# Reading a nanobody interface, one replacement at a time

The target is an archaeal type II toxin-antitoxin system mRNA interferase toxin of the RelE/StbE family.

Target sequence: MSFKILLHPKAKEFLEKVDNESKRRFKNKIKELTHHPNKGKRLKYSNFWSLRVGDYRVIYEIDEEKKRVIILFIGHRKSVYDDFSKLF

Starting nanobody, numbered sequentially along the chain: QVQLVESGGGLVQAGGSLRLSCAASGSISRFFIMGWYRQAPGKQREVVATSVGDDNISYADSVKGRFTISRDNDKNTVDLQMNNLKPEDTADYYCRAVKAKSIRDNPPYWGQGTQVTVSS

Structure prediction before any mutation:
């Protein structure tokens, strides 16, 4: 049971700004969702999920029908949810 | 048809407290995001407090430690307890709610606002 990882432009933009060591750490952690898409915490009253990477959070969706995980947004735990809420 | 109605605003002396309440009508389902914004005369609207799901609460730095957001998801209400009020907190306060199950096609709902005036 394997899911394909897709990056939303906002998440891709974040990864392009960080140094290579941090980028590898994020990518390794996100890759875990390939086989364990429910590894993060589901955000109540939504179909969004949050995966912890140190002090950062990776917000994503799971498309069960198409076997895809869409990485939507990445940010620091202190601001990520507020910043994500502004996209609505 | 969803409507958000704020209440609890008014005139209070500096150092005092107010509790704002926002009730959502016309919706059975829970909101993903509920929050409070404010707009002072001549300024842009700013976020005061946001609750994303139940567990992810954020506050503006200017209100942290003084204001507390809380939700009652059974009643579809969100409250803002405002303590140790300062003249700088004077503004129109607006409730905001979002029913997002995915990122697309979920515009926010806004209340009409309630005025808070803090006198020195």
């Amino acid at each position: 049971m394997s899911f394909k990882i897709l990056l939303h432009p906002k998440a891709k933009e974040f990864l392009e700004k960080v140094d290579n060591e941090s980028k590898r750490r994020f990518k390794n952690k996100i890759k875990e969702l390939t086989h364990h898409p429910n590894k993060g915490k589901r955000l109540k009253y939504s179909n969004f999920w949050s995966l912890r990477v140190g002090d950062y959070r990776v917000i994503y969706e799971i498309d069960e029908e198409k076997k895809r995980v869409i990485i939507l947004f990445i940010g620091h735990r202190k601001s990520v949810y507020d910043d994500f809420s502004k996209l609505f | 048809q969803v409507q958000l109605v704020e209440s609890g605003g008014g005139l209070v002396q500096a150092g005092g407290s107010l509790r704002l309440s926002c009730a959502a009508s016309g919706s059975i389902s829970r909101f993903f995001i509920m929050g409070w914004y404010r707009q002072a005369p001549g300024k842009q609207r700013e976020v005061v407090a946001t609750s994303v799901g139940d567990d992810n609460i954020s506050y503006a730095d200017s209100v942290k430690g003084r204001f507390t957001i809380s939700r009652d998801n059974d009643k579809n209400t969100v409250d803002l307890q405002m303590n140790n009020l300062k003249p700088e907190d004077t503004a129109d306060y607006y409730c905001r709610a979002v029913k997002a199950k995915s990122i697309r096609d979920n515009p926010p709902y806004w209340g009409q606002g309630t005025q808070v005036t803090v006198s020195s």

All structures and binding effects described here are computed predictions, and none was measured in an experiment.

## I103F

Ile103, in the binder's CDR3, rests against target Phe48, Phe84, Leu87 and Phe88. What happens if it becomes a larger, aromatic phenylalanine?

Computed binding goes up. Phe103 keeps those partners and reaches target His8 and Leu72, so the ring probably fills this hydrophobic pocket more completely. Elsewhere, binder Ser58 gains a hydrogen bond to target Asp82, and binder Asn106 meets Phe88. This variant becomes the template, the leading design on which further replacements are made and judged.

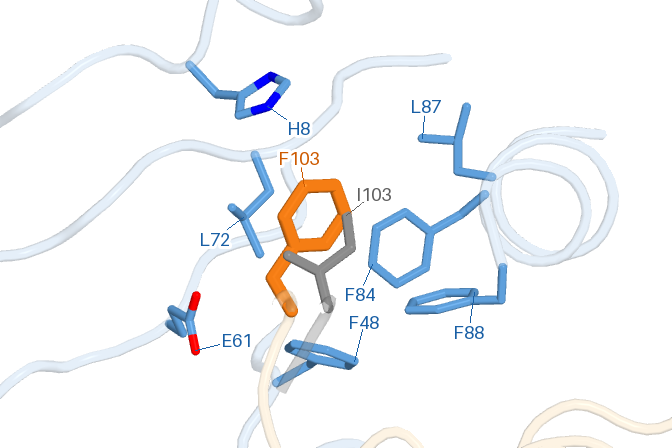
I103F among target His8, Phe48, Glu61, Leu72, Phe84, Leu87 and Phe88, with the old side chain gray, the new one orange and target residues blue. Only one of the repeated predictions is pictured each time, with dashes for its possible hydrogen bonds; the text counts only contacts that most of the models share.

## R30G

Binder Arg30, in CDR1, lies against target Tyr45. Does it matter if glycine removes the side chain?

Predicted binding hardly moves, and the template stays. Gly30 only grazes Tyr45, and binder Asp54 loses its hydrogen bond to that tyrosine, so both interactions appear dispensable.

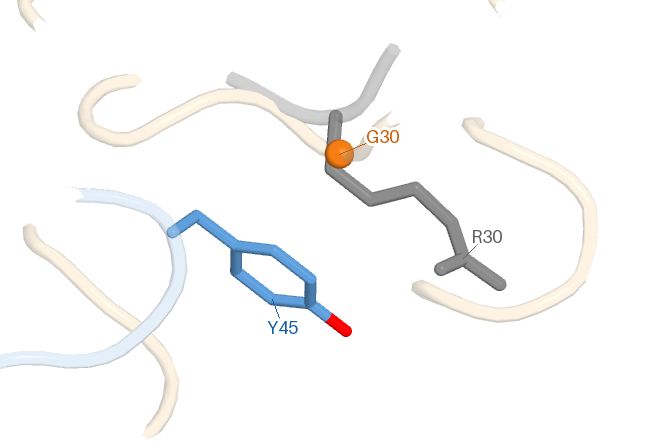
R30G beside target Tyr45.

## A100W

Ala100, in the binder's CDR3, touches target Phe48 and Phe88. How does tryptophan fare beside these rings?

It is predicted to weaken binding sharply and is set aside. Trp100 contacts target Ser46, Asn47 and Phe48 but leaves Phe88, while binder Lys101 loses its backbone hydrogen bond to Asn47. The bulky indole probably pushes the loop out of position.

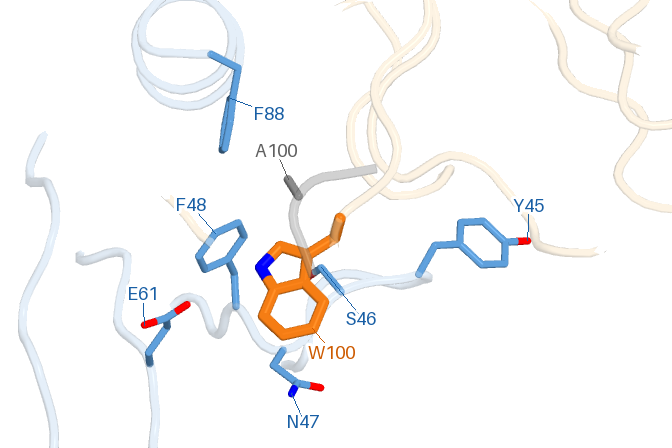
A100W with target Tyr45, Ser46, Asn47, Phe48, Glu61 and Phe88.

## F31L

Binder Phe31, in CDR1, only brushes target Tyr45. What does leucine do here?

Expected affinity is about the same, so the template keeps phenylalanine. Leu31 is just as distant from Tyr45, and a few contacts shift elsewhere. This position seems peripheral to the interface.

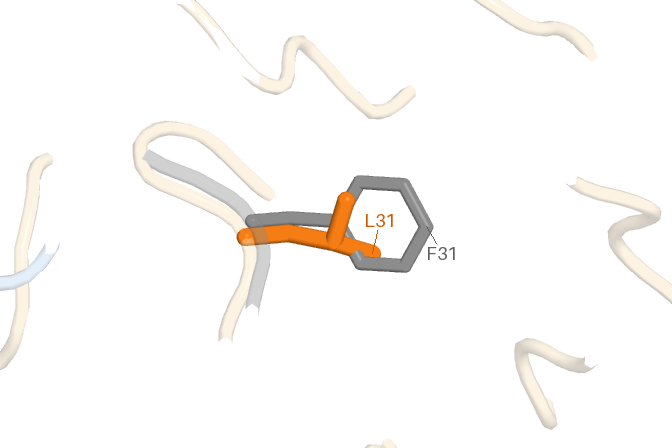
F31L, with no target residue near enough to draw.

## N106S

Asn106, in the binder's CDR3, leans on target Phe88. What follows from shortening it to serine?

The replacement is expected to enhance affinity, and it joins I103F in the template. Ser106 still touches Phe88. Binder Pro108 now meets that ring as Ala100 leaves it, and the hydrogen bond from binder Ser58 to target Asp82 disappears. The smaller side chain may let the loop settle more comfortably, though these exchanges offer no clear explanation.

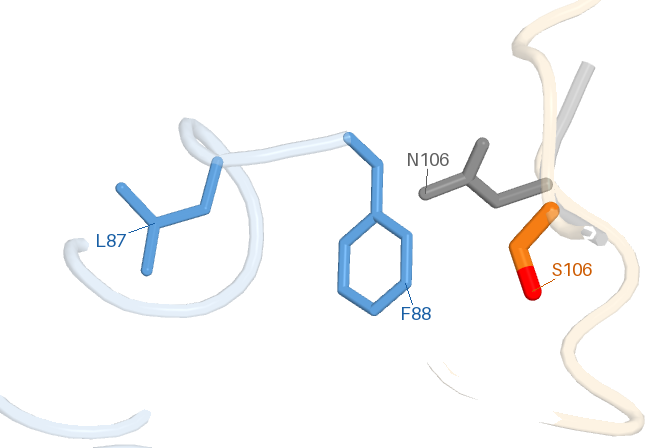
N106S near target Leu87 and Phe88.

## D55G

Binder Asp55, in CDR2, makes only marginal contact with target Lys41 in this template. What if glycine takes away its charge?

Computed binding is essentially unchanged, and Asp55 stays. Gly55 has no lasting partner, and neighboring Asp54 lets go of target Tyr45, while binder Ala100 gains a backbone hydrogen bond to target Asn47. The charge pairing with Lys41 apparently contributes little.

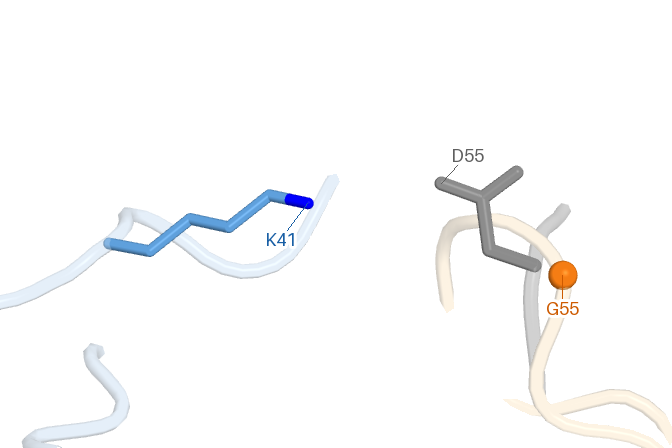
D55G near target Lys41.

## F103N

Binder Phe103 sits among target His8, Phe48, Leu72, Phe84, Leu87 and Phe88, and its backbone hydrogen-bonds to Glu61. How does polar asparagine compare?

Computed binding goes down steeply, so Phe103 remains. Asn103 holds no stable contact with the target, and binder Ala100 and Lys101 lose their links to target Phe48 and Asn47. A small amide is probably a poor match for this oily pocket, leaving the surrounding loop without its anchor.

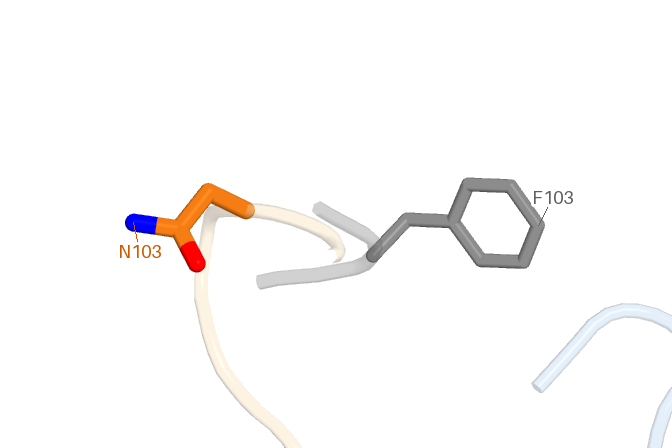
F103N, with the old binder overlaid on the new pose and no target residue near enough to draw.

## N56E

Asn56, in the binder's CDR2, lies against target Tyr81. What is the effect of a negatively charged glutamate?

It is expected to reduce affinity and is not kept. Glu56 retains Tyr81 and even forms a salt bridge with target Lys41, while binder Asp54 loses its hydrogen bond to Tyr45. One possibility is that another acid beside binder Asp54 and Asp55 costs more than the salt bridge returns.

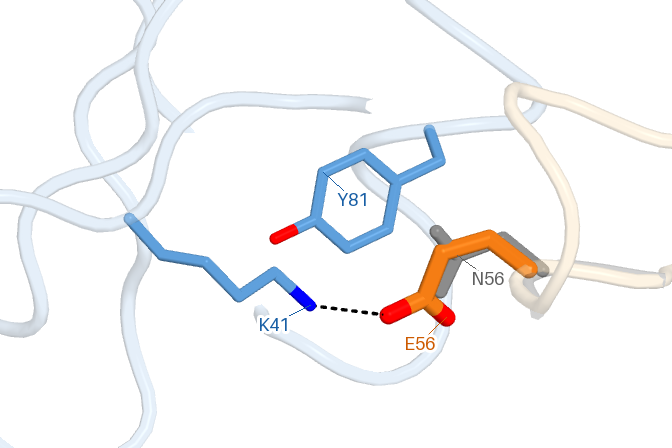
N56E with target Lys41 and Tyr81.

## S58E

Binder Ser58, also in CDR2, touches target Asp82. How does glutamate behave at this position?

Predicted binding weakens, and the template keeps serine. Glu58 still contacts Asp82, which brings two negative side chains together, so repulsion is the likely cause.

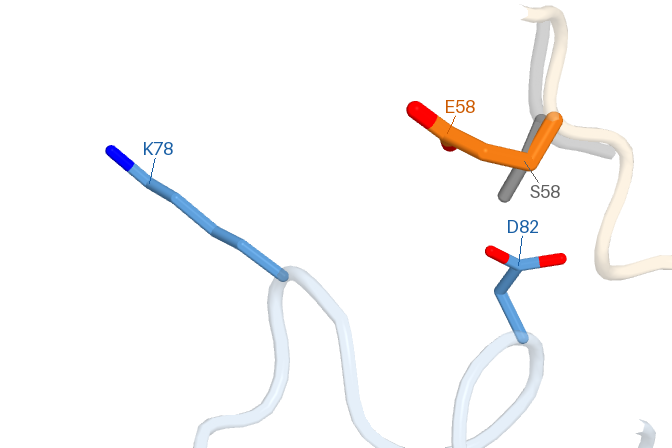
S58E with target Lys78 and Asp82.

## A100R

In the current template, binder Ala100 touches target Ser46 and Phe48. What about arginine, which is long, flexible and positive?

Expected affinity falls by a wide margin, and alanine stays. Arg100 contacts Phe48 and Phe88, but binder Phe103 loses target Leu87, and binder Ser106 loses Phe88. Since tryptophan and arginine differ greatly in chemistry, their shared bulk is the likeliest problem.

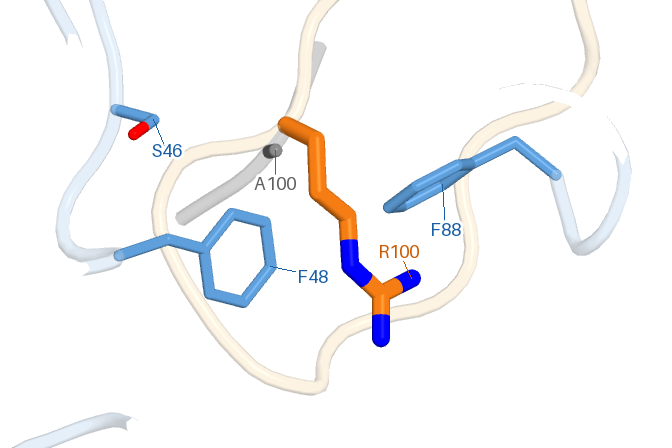
A100R with target Ser46, Phe48 and Phe88.

## F32V

Phe32, in the binder's CDR1, contacts target Leu43, Tyr45, Ser46, Phe48, Phe84 and Phe88. What happens with valine, hydrophobic but smaller?

This variant is predicted to weaken binding greatly and is dropped. Val32 touches only Ser46. It seems too short to reach the cluster of nonpolar side chains that the ring bridged.

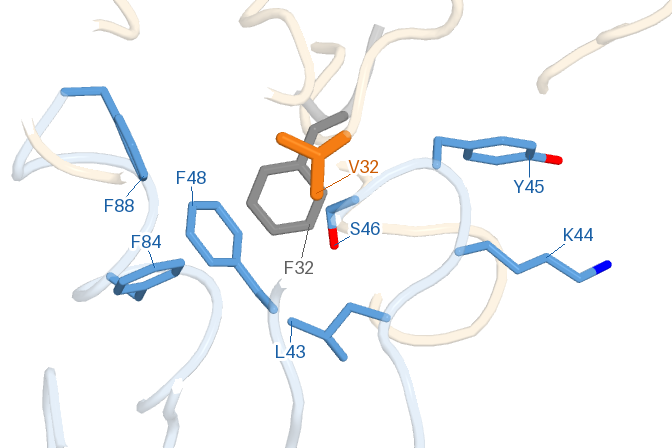
F32V with target Leu43, Lys44, Tyr45, Ser46, Phe48, Phe84 and Phe88.

## S106G

Binder Ser106 rests on target Phe88. Where does shrinking it to glycine lead?

Computed binding goes down, so serine is retained. Gly106 has no persistent target contact, although binder Ala100 returns to Phe88. The lost side-chain contact, or glycine's extra backbone freedom, may be responsible.

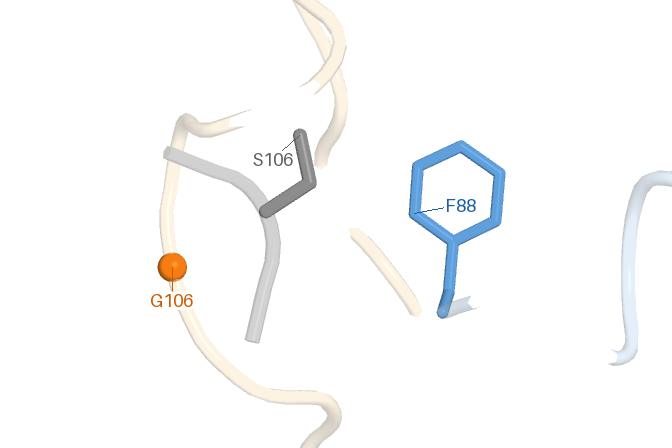
S106G beside target Phe88.

## S106D

The same binder serine, against target Phe88, now becomes aspartate. How does a charge suit this spot?

The change is expected to reduce affinity, and serine again stays. Asp106 scarcely reaches Phe88, and among other shifts, binder Phe103 loses its backbone hydrogen bond to target Glu61. A carboxylate probably prefers water to the side of a nonpolar ring.

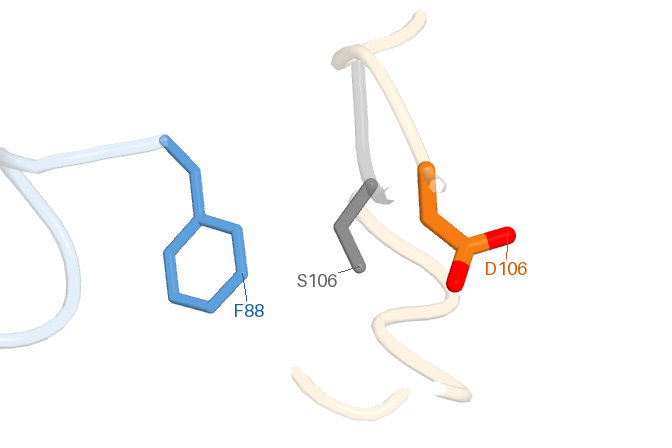
S106D beside target Phe88.

## R30K

Binder Arg30 still lies along target Tyr45. Does lysine, the other long basic residue, make a difference?

The computed effect on binding is negligible, and the template is unchanged. Lys30 keeps the Tyr45 contact. With glycine also tolerated, this position appears undemanding.

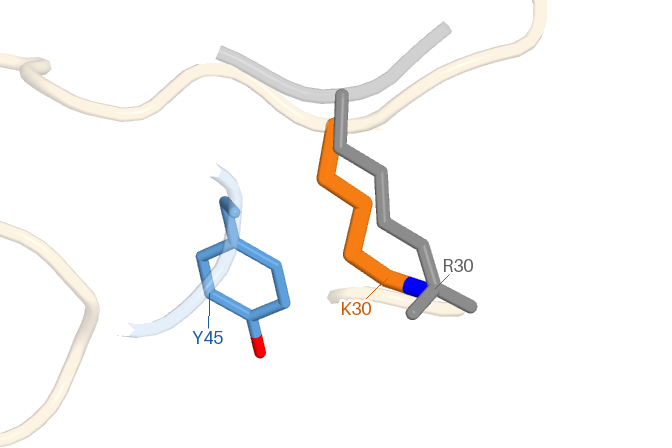
R30K beside target Tyr45.

## P107K

Pro107, in the binder's CDR3, has no regular contact with the target. What comes of placing lysine there?

The replacement is predicted to strengthen binding, and the template now carries I103F/N106S/P107K. Lys107 has no steady partner either, while binder Phe32 loses target Tyr45 and binder Pro108 loses Phe88. The contacts do not explain the gain. Removing proline's backbone constraint, or adding positive charge, might act indirectly.

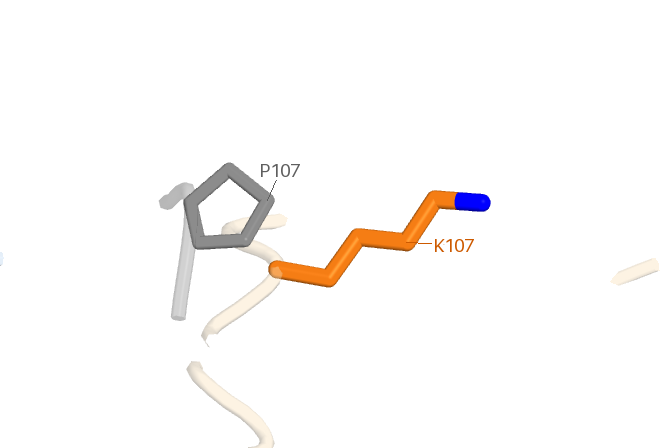
P107K, with no target residue near enough to draw.

## N56S

Binder Asn56 remains against target Tyr81. How does a small, neutral serine compare?

Predicted affinity holds about level, so asparagine stays. Ser56 keeps Tyr81 and binder Asp55 joins it there, while Asp54 loses target Tyr45. This suggests that glutamate's earlier penalty came from its charge or length, since the Asp54 hydrogen bond vanishes in both variants.

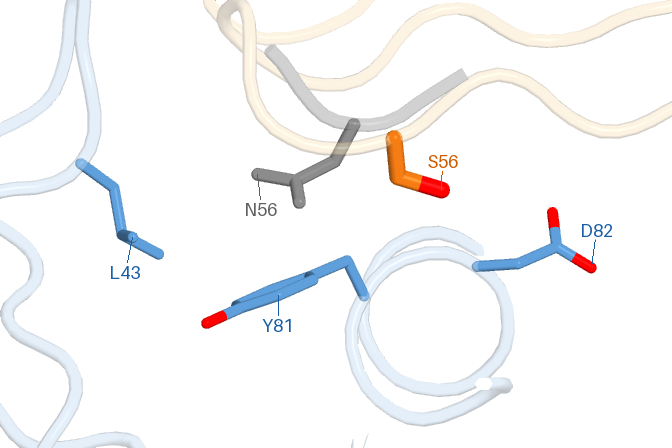
N56S with target Leu43, Tyr81 and Asp82.

## F32I

Binder Phe32 now touches target Leu43, Ser46, Phe48, Phe84 and Phe88. What does isoleucine, one carbon larger than valine, do in its place?

Computed binding goes down, though by less than it did with valine, and Phe32 is kept. Ile32 reaches only Ser46 and Phe48. Binder Arg30 and Asn73 also lose target Tyr45, while binder Ser29 gains it. Both branched side chains seem to lack the reach and flat surface of the ring.

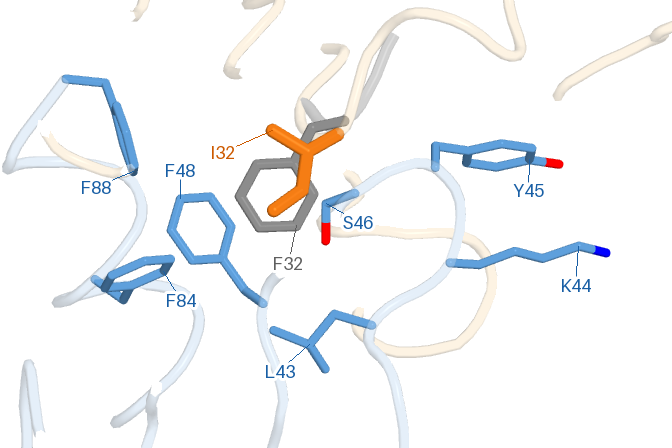
F32I with target Leu43, Lys44, Tyr45, Ser46, Phe48, Phe84 and Phe88.

## The resulting design

The best design overall is I103F/N106S/P107K. It is predicted to bind far more strongly than the starting nanobody, and its interface is modelled with confidence.

Final sequence: QVQLVESGGGLVQAGGSLRLSCAASGSISRFFIMGWYRQAPGKQREVVATSVGDDNISYADSVKGRFTISRDNDKNTVDLQMNNLKPEDTADYYCRAVKAKSFRDSKPYWGQGTQVTVSS

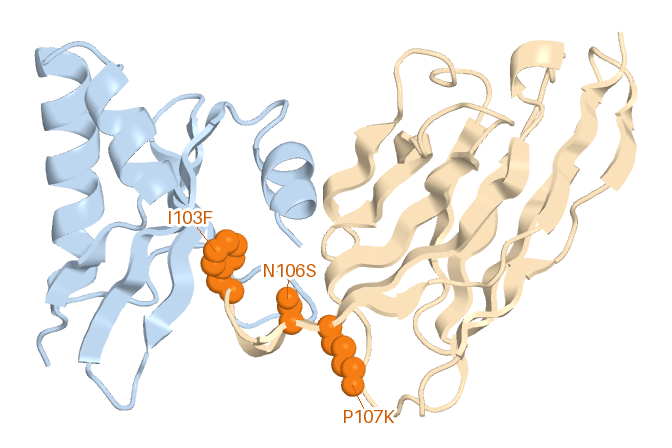
The whole final complex, with the target pale blue, the binder pale orange and side chains that differ from the start as orange spheres.

## What this target wants from a binder

The predictions favor two aromatic anchors, binder Phe32 and Phe103, set into the hydrophobic surface around target Phe48, Phe84 and Phe88. Phe32 extends toward Leu43, and Phe103 toward His8, Leu72 and Leu87. Every smaller side chain tried at either position gives weaker computed binding.

Around these anchors, the models prefer a small alanine at binder position 100, serine at 106 beside target Phe88, and lysine over proline at 107, although that last preference is unexplained. Near target Tyr81 and Asp82, they favor small, neutral, polar residues at binder positions 56 and 58. Binder positions 30, 31 and 55 tolerate the replacements tried.

The predictions argue against shrinking either anchor, adding bulk at binder position 100, using glycine at 106, or placing an acidic side chain at 56, 58 or 106, even where it gains a salt bridge.